# Substitutions in a nanobody against an archaeal sigma-70 region 4 domain protein

The target is an RNA polymerase sigma-70 region 4 domain-containing protein from Archaea.

Target sequence: MVGIRNAFRSVKAELDEHLESINQNTAEIQANSGLLAEMEAKVDKICERLDELELVVNPGKFKRVDAKLTPREQEVFMMLYLSKGLSLGEIARRLGFTQDMVNSYIFNLISKGVPVRKELVGDVLVFSLDPEFKDLQARRNVLEIDPRISRQMTMYRL

Starting nanobody, numbered sequentially along the chain: EVQLQESGGGLVQAGGSLRLSCAASGSTISDGNMGWYRQAPGKQREVVAVIDWDGETDYVDSVKGRFTISRDNAKNTVYLQMNSLKPEDTAVYYCNVRFFDGGLYREWGKGTLVTVSS

Here is the predicted structure of the unmutated complex.
Amino acid sequence: MVGIRNAFRSVKAELDEHLESINQNTAEIQANSGLLAEMEAKVDKICERLDELELVVNPGKFKRVDAKLTPREQEVFMMLYLSKGLSLGEIARRLGFTQDMVNSYIFNLISKGVPVRKELVGDVLVFSLDPEFKDLQARRNVLEIDPRISRQMTMYRL
Amino acid sequence: EVQLQESGGGLVQAGGSLRLSCAASGSTISDGNMGWYRQAPGKQREVVAVIDWDGETDYVDSVKGRFTISRDNAKNTVYLQMNSLKPEDTAVYYCNVRFFDGGLYREWGKGTLVTVSS
């Protein structure tokens, strides 16, 4: 009987040590989880500040869009976004607008802060988007292009 | 797949009115940007009027104040009300819808003939 009681006492002591270790591990897991949440919030803030700094370092390149694009302005934007450059006439023919309409929509895009480039290729004026802006739009949808205009952009948005 | 069918064309005297309809089938047009176009004999197809999904419109100068584009999403139909018609409005009238899915896609109707006699 005494030998059996000593064996139970020894087993109980081991169980108590394991319980204490489990409680300490649980506390450490909870502390680590809290640190991970805090780090995630800091990373999110850093990413926001990097986007803001990019706009400041490159003034006039990636300014905030002041107003929402109309559906037709979004169509013109999508033509430029999906291409390496198009003339006024090419945009007009593909969308089925007049060149005057397209010129007005491009002017509105520029006035709203979209970085449209003009380049003379031969004797033809070609309109394009800044490549870094195309990347920013693909990552963040900063223009809030409506999924009714671009179904692919809806699939890749988070 | 969207299929478009125009109707309401015909012969009318100058100063008269016609209403064109563009019925869509196969898919709803409530999300689409729509337009009316025309092609006179020996000329290129030209835009007449456009309407987007939120109902905002635009017109070429030659029809402004005379033509009105509208949409009825419940009937899946786009209309062109043509008033004060002139002989130079004589053309085949087409409707279309536009959207992007990796590239620009357009679907056209078969067209309806409008003839304006002097």

All structures and outcomes described here are computed predictions, not measurements.

## Round 1: D54E

Predicted binding of the D54E variant shows a large loss relative to the starting design, which remains the parent. In CDR2, Asp54 rests against target Pro71. Glutamate keeps the charge but yields no reliable complex, suggesting that its extra methylene fits poorly here.

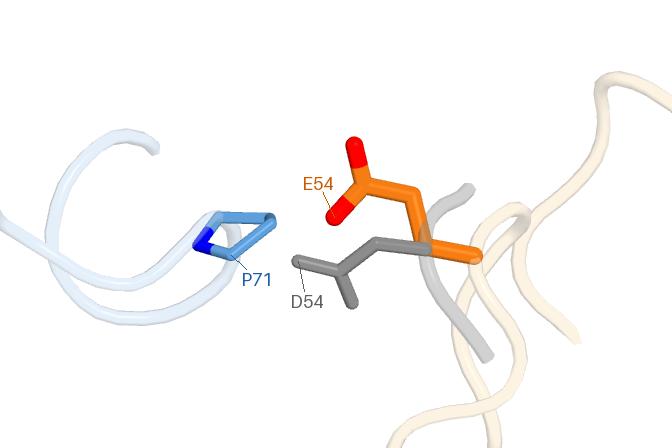
D54E beside target Pro71, with the old side chain gray, the new one orange and target residues blue. Only one of the repeated predictions is pictured each time, with dashes for its possible hydrogen bonds; the text goes by what most predictions agree on, which may be fewer bonds.

## Round 2: N33H and D58Q

Relative to the parent, N33H with D58Q is predicted to bind far worse. Binder Asn33 hydrogen-bonds to target Glu75, while Asp58 touches target Met101 and hydrogen-bonds to target Tyr105. The bulkier replacements may disturb either site, but the variant cannot be placed with confidence.

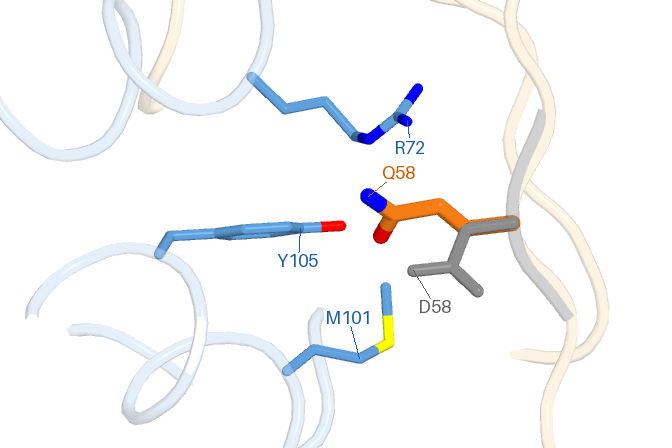
D58Q overlaid on the parent's pose, with target Arg72, Met101 and Tyr105.

## Round 3: F99P and Y105N

Following F99P and Y105N, the target is expected to be bound far better, and this variant becomes the parent. Neither original CDR3 residue makes a lasting contact, nor does Asn105, but the Pro99 backbone hydrogen-bonds to target Gln152.

Binder Phe100, Leu104 and Arg106 gain contacts with target Arg148, Met153 and Leu95, respectively, while losses include the Asn33 bond to target Glu75. Proline may restrain the loop in a useful shape, although neither substitution is tested alone.

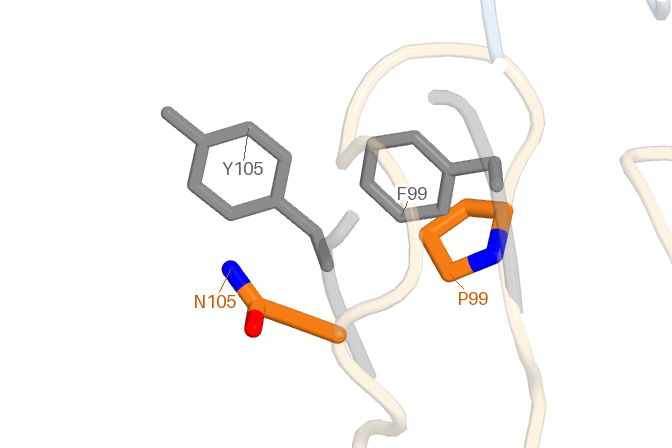
F99P and Y105N, with the earlier binder overlaid on the new pose and no target residue near enough to draw.

## Round 4: D52E and F100Y

The D52E, F100Y variant is modelled as a much weaker binder than the parent. Binder Asp52 lies against target Pro71 and forms a salt bridge with Arg72; binder Phe100 meets target Arg148. No dependable binding mode emerges. The longer acid may misalign the salt bridge, or the added hydroxyl may be hard to accommodate.

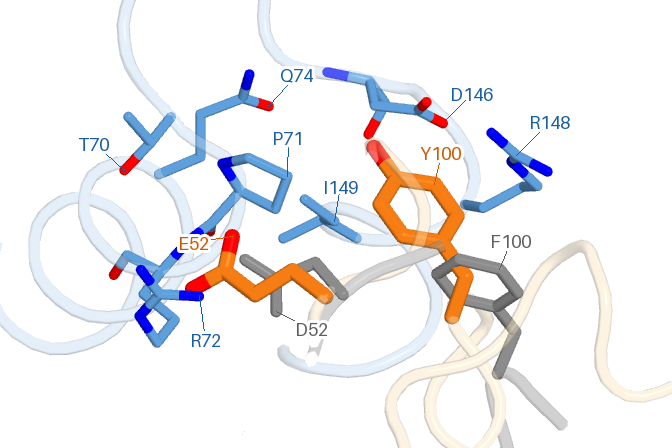
D52E and F100Y overlaid on the parent's pose, near target Pro71, Arg72 and Arg148.

## Round 5: G102E and L104H

The prediction for G102E with L104H is improved binding, and both are carried forward. Gly102 only grazes target Met155, whereas Glu102 makes a backbone-to-backbone hydrogen bond with target Arg94. Leu104 contacts target Met79, Arg94, Met153 and Tyr156; His104 retains only Tyr156.

The binder shifts, giving its Asp31 a salt bridge and a backbone hydrogen bond to target Arg148, while its Asp54 leaves target Pro71. The new polar contacts may outweigh the lost packing.

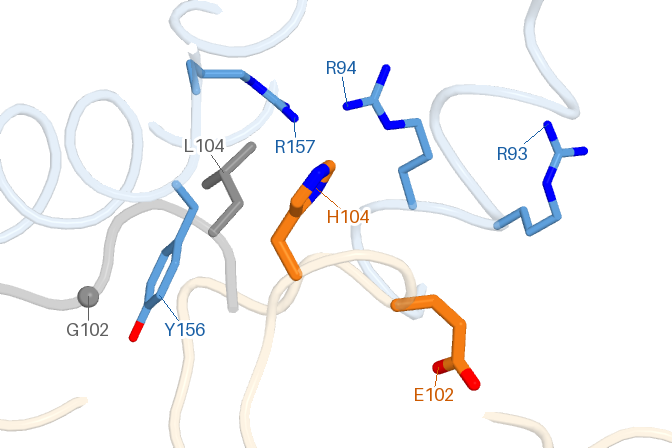
G102E and L104H in the new pose, with target Arg93, Arg94, Tyr156 and Arg157.

## Round 6: P99F and E102P

For P99F with E102P, the computed result is a large loss of binding. In the parent, Pro99 nestles among target Glu75, Ile149, Gln152 and Met153. The variant has no reliable placement. Phenylalanine may crowd this site, and proline at 102, which lacks an amide hydrogen, may disrupt backbone pairing with target Arg94.

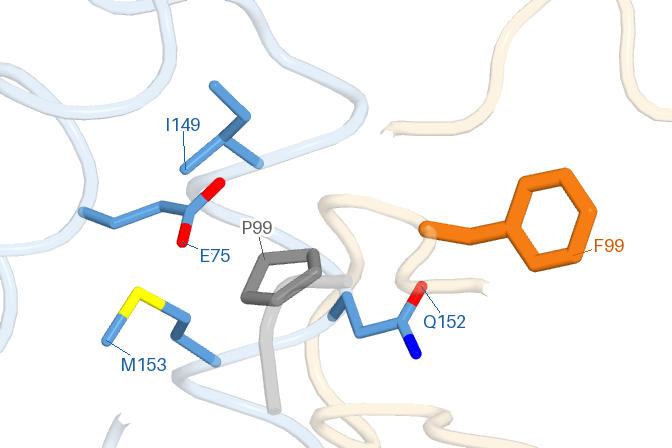
P99F overlaid on the parent's pose, with target Glu75, Ile149, Gln152 and Met153.

## Round 7: F100S and D101G

Compared with the parent, F100S with D101G is predicted to bind much more weakly. Binder Phe100 now covers target Leu95 and Gly96, while Asp101 forms salt bridges with target Arg94 and Arg157. Removing both ring and charge plausibly loosens CDR3, and no convincing complex results.

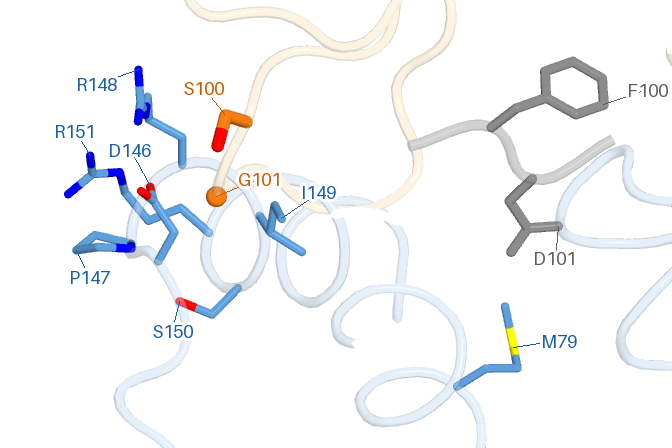
F100S and D101G overlaid on the parent's pose, with target residues including Met79, Arg148 and Ile149.

## Round 8: W53L and F100L

After W53L and F100L, the target is expected to be bound far less well. Trp53 touches target Pro71, whereas Leu53 meets Arg148 and Ile149. Leu100 keeps target Gly96 and bonds to the Arg94 backbone, but leaves Leu95. Binder Asp31 loses its backbone bond to target Arg148. New contacts apparently cannot compensate for replacing the aromatic rings.

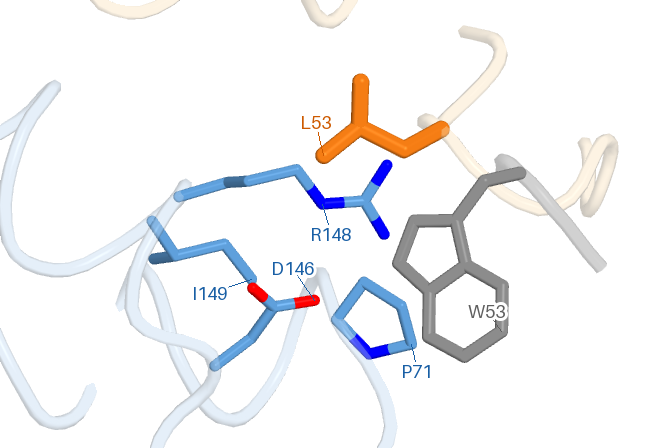
W53L with target Pro71, Asp146, Arg148 and Ile149.

## Round 9: D58P and F100H

The D58P, F100H variant is a far weaker predicted binder than the parent, and its position on the target is uncertain. Proline cannot reproduce the Asp58 hydrogen bond to target Tyr105 and may distort the strand. Histidine offers target Leu95 a more polar ring. Either change could be responsible.

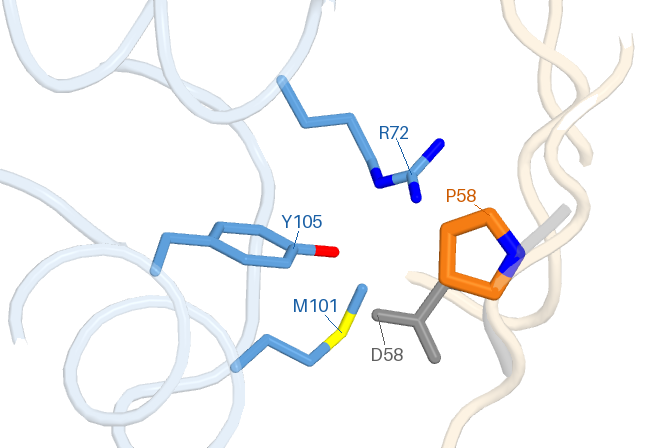
D58P overlaid on the parent's pose, with target Arg72, Met101 and Tyr105.

## Round 10: R98K and D101N

Modelling of R98K with D101N indicates severely impaired binding, with no well-defined complex. Binder Arg98 forms a salt bridge with target Glu75. Lysine preserves the charge but not the guanidinium geometry, while Asn101 removes the charge that pairs with target Arg94 and Arg157. Both may contribute.

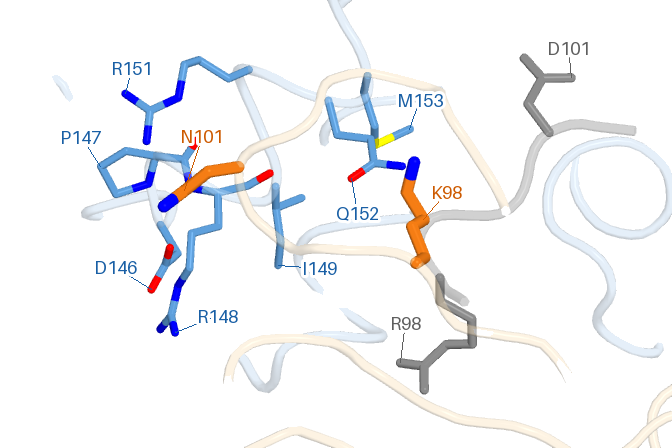
R98K and D101N overlaid on the parent's pose, with target residues including Arg148, Ile149 and Gln152.

## Round 11: W53F

Computed binding for W53F falls far below that of the parent. Phe53 keeps the tryptophan's contact with target Pro71 and also reaches Asp146, Arg148 and Ile149, so local contacts do not explain the result. The binder's Asp31 again loses its backbone bond to target Arg148, which may matter more.

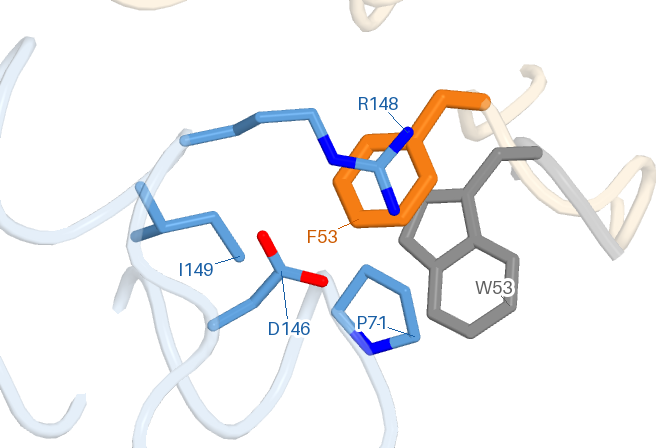
W53F with target Pro71, Asp146, Arg148 and Ile149.

## Round 12: R106F

Relative to the parent, R106F is predicted to bind better, and it is retained. Arg106 has no persistent partner in the parent, and Phe106 only brushes target Tyr156. However, binder Pro99 gains a backbone hydrogen bond to that tyrosine, and Asp101 settles against it while losing its salt bridge to target Arg157. The benefit may be indirect, through the seating of CDR3.

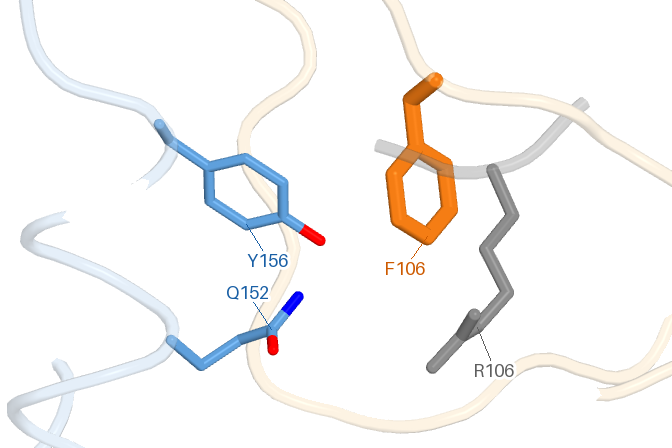
R106F with target Gln152 and Tyr156.

## Round 13: W53L and E56D

Following W53L and E56D, much poorer binding is expected. In this parent, Trp53 spans target Pro71, Asp146, Arg148 and Ile149; Leu53 misses Asp146, and the binder's Asp31 backbone bond disappears. Either acid at 56 only skims target Arg72. Given the W53F result, losing tryptophan is the likelier cause.

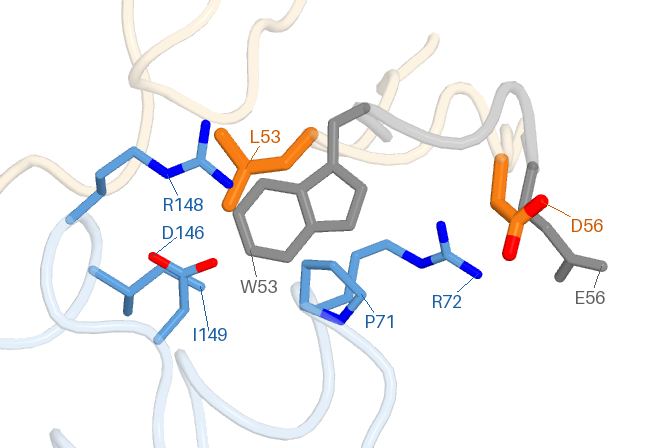
W53L and E56D with target Pro71, Arg72, Asp146, Arg148 and Ile149.

## Round 14: P99M and F106Y

With P99M and F106Y, the nanobody is modelled as a far weaker binder and lacks a credible docking position. Flexible methionine may release the loop shape that lets Pro99 bond to target Tyr156. A cost from the hydroxyl added at 106, on the interface's edge, cannot be excluded.

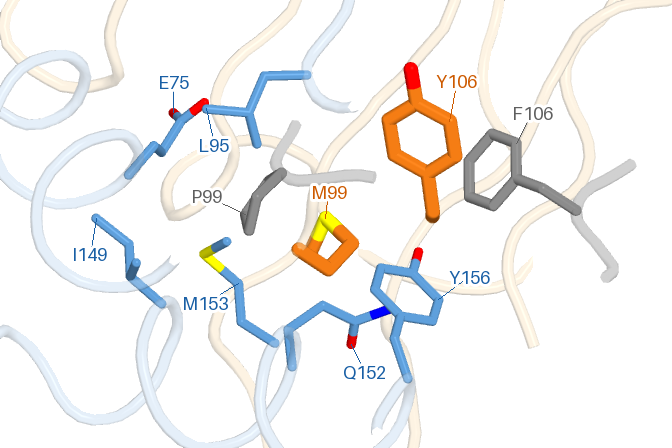
P99M and F106Y overlaid on the parent's pose, near target Glu75, Ile149, Met153 and Tyr156.

## Round 15: R98S

The prediction for R98S is greatly impaired binding, without a trustworthy complex. Serine removes a positive charge near target Arg72, but also the salt bridge and packing with target Glu75. This single substitution suggests that the attraction matters more than the repulsion.

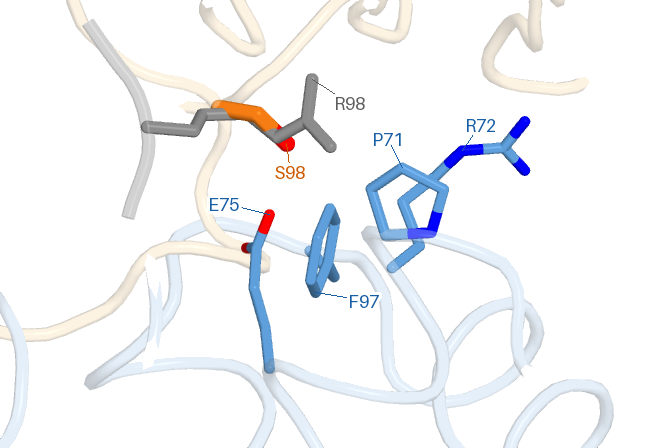
R98S overlaid on the parent's pose, with target Pro71, Arg72, Glu75 and Phe97.

## Round 16: D58S and F106Y

For D58S with F106Y, predicted binding shows a large loss, and the bound arrangement is unresolved. Serine may be too short to replace Asp58 against target Met101 and Tyr105. F106Y, which alters a ring grazing target Tyr156, also appears in round 14 and could contribute to both losses.

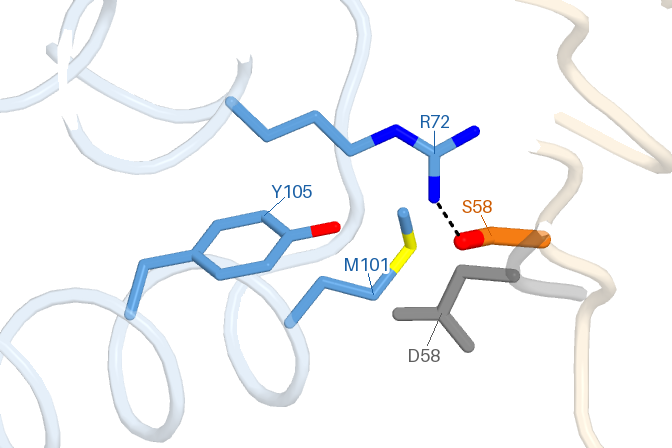
D58S with target Arg72, Met101 and Tyr105.

## Round 17: F100I

Against the parent, F100I is predicted to bind far worse. Ile100 bonds to the backbone of target Arg94 but gives up the packing on Leu95 and Gly96. Binder Trp53 also loses target Asp146 and Ile149, and Asp31 its backbone bond to target Arg148. A flat ring seems to suit this surface better than a branched chain.

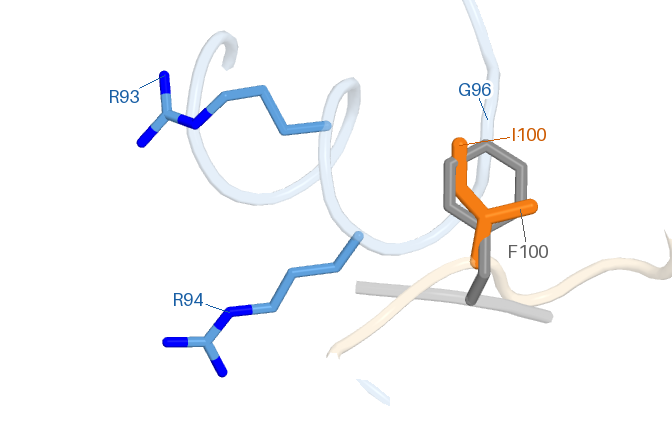
F100I in the variant's pose, with target Arg93, Arg94 and Gly96.

## The resulting design and what the predictions favor

The best design is that of round 12, carrying F99P, G102E, L104H, Y105N and R106F. Its interface is confidently modelled, and its predicted binding is far better than that of the starting design.

Final sequence: EVQLQESGGGLVQAGGSLRLSCAASGSTISDGNMGWYRQAPGKQREVVAVIDWDGETDYVDSVKGRFTISRDNAKNTVYLQMNSLKPEDTAVYYCNVRPFDEGHNFEWGKGTLVTVSS

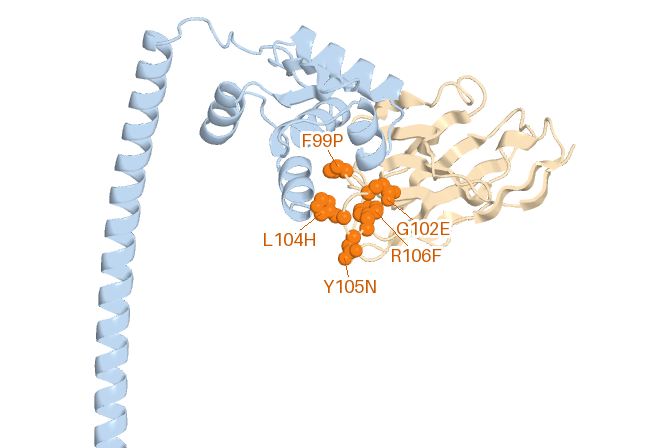
The final complex, with the target pale blue, the binder pale orange and the substituted side chains as orange spheres.

The predictions favor complementary charges: binder Asp31, Asp52 and Asp101 facing target Arg148, Arg72 and Arg94, respectively, and binder Arg98 facing target Glu75. They favor tryptophan at 53 across target Pro71 and Ile149, phenylalanine at 100 over target Leu95 and Gly96, and aspartate at 58 beside target Tyr105. Single substitutions support Trp53, Arg98 and Phe100; the case for these aspartates rests on contacts or paired changes.

In CDR3, the favored combination has Pro99, His104 and Phe106 around target Tyr156, with the Glu102 backbone paired to target Arg94. The predictions argue against shrinking Trp53, making Phe100 aliphatic, replacing Arg98 with serine or, at least in the starting design, lengthening Asp54. Even conservative substitutions that add contacts can sharply reduce predicted binding.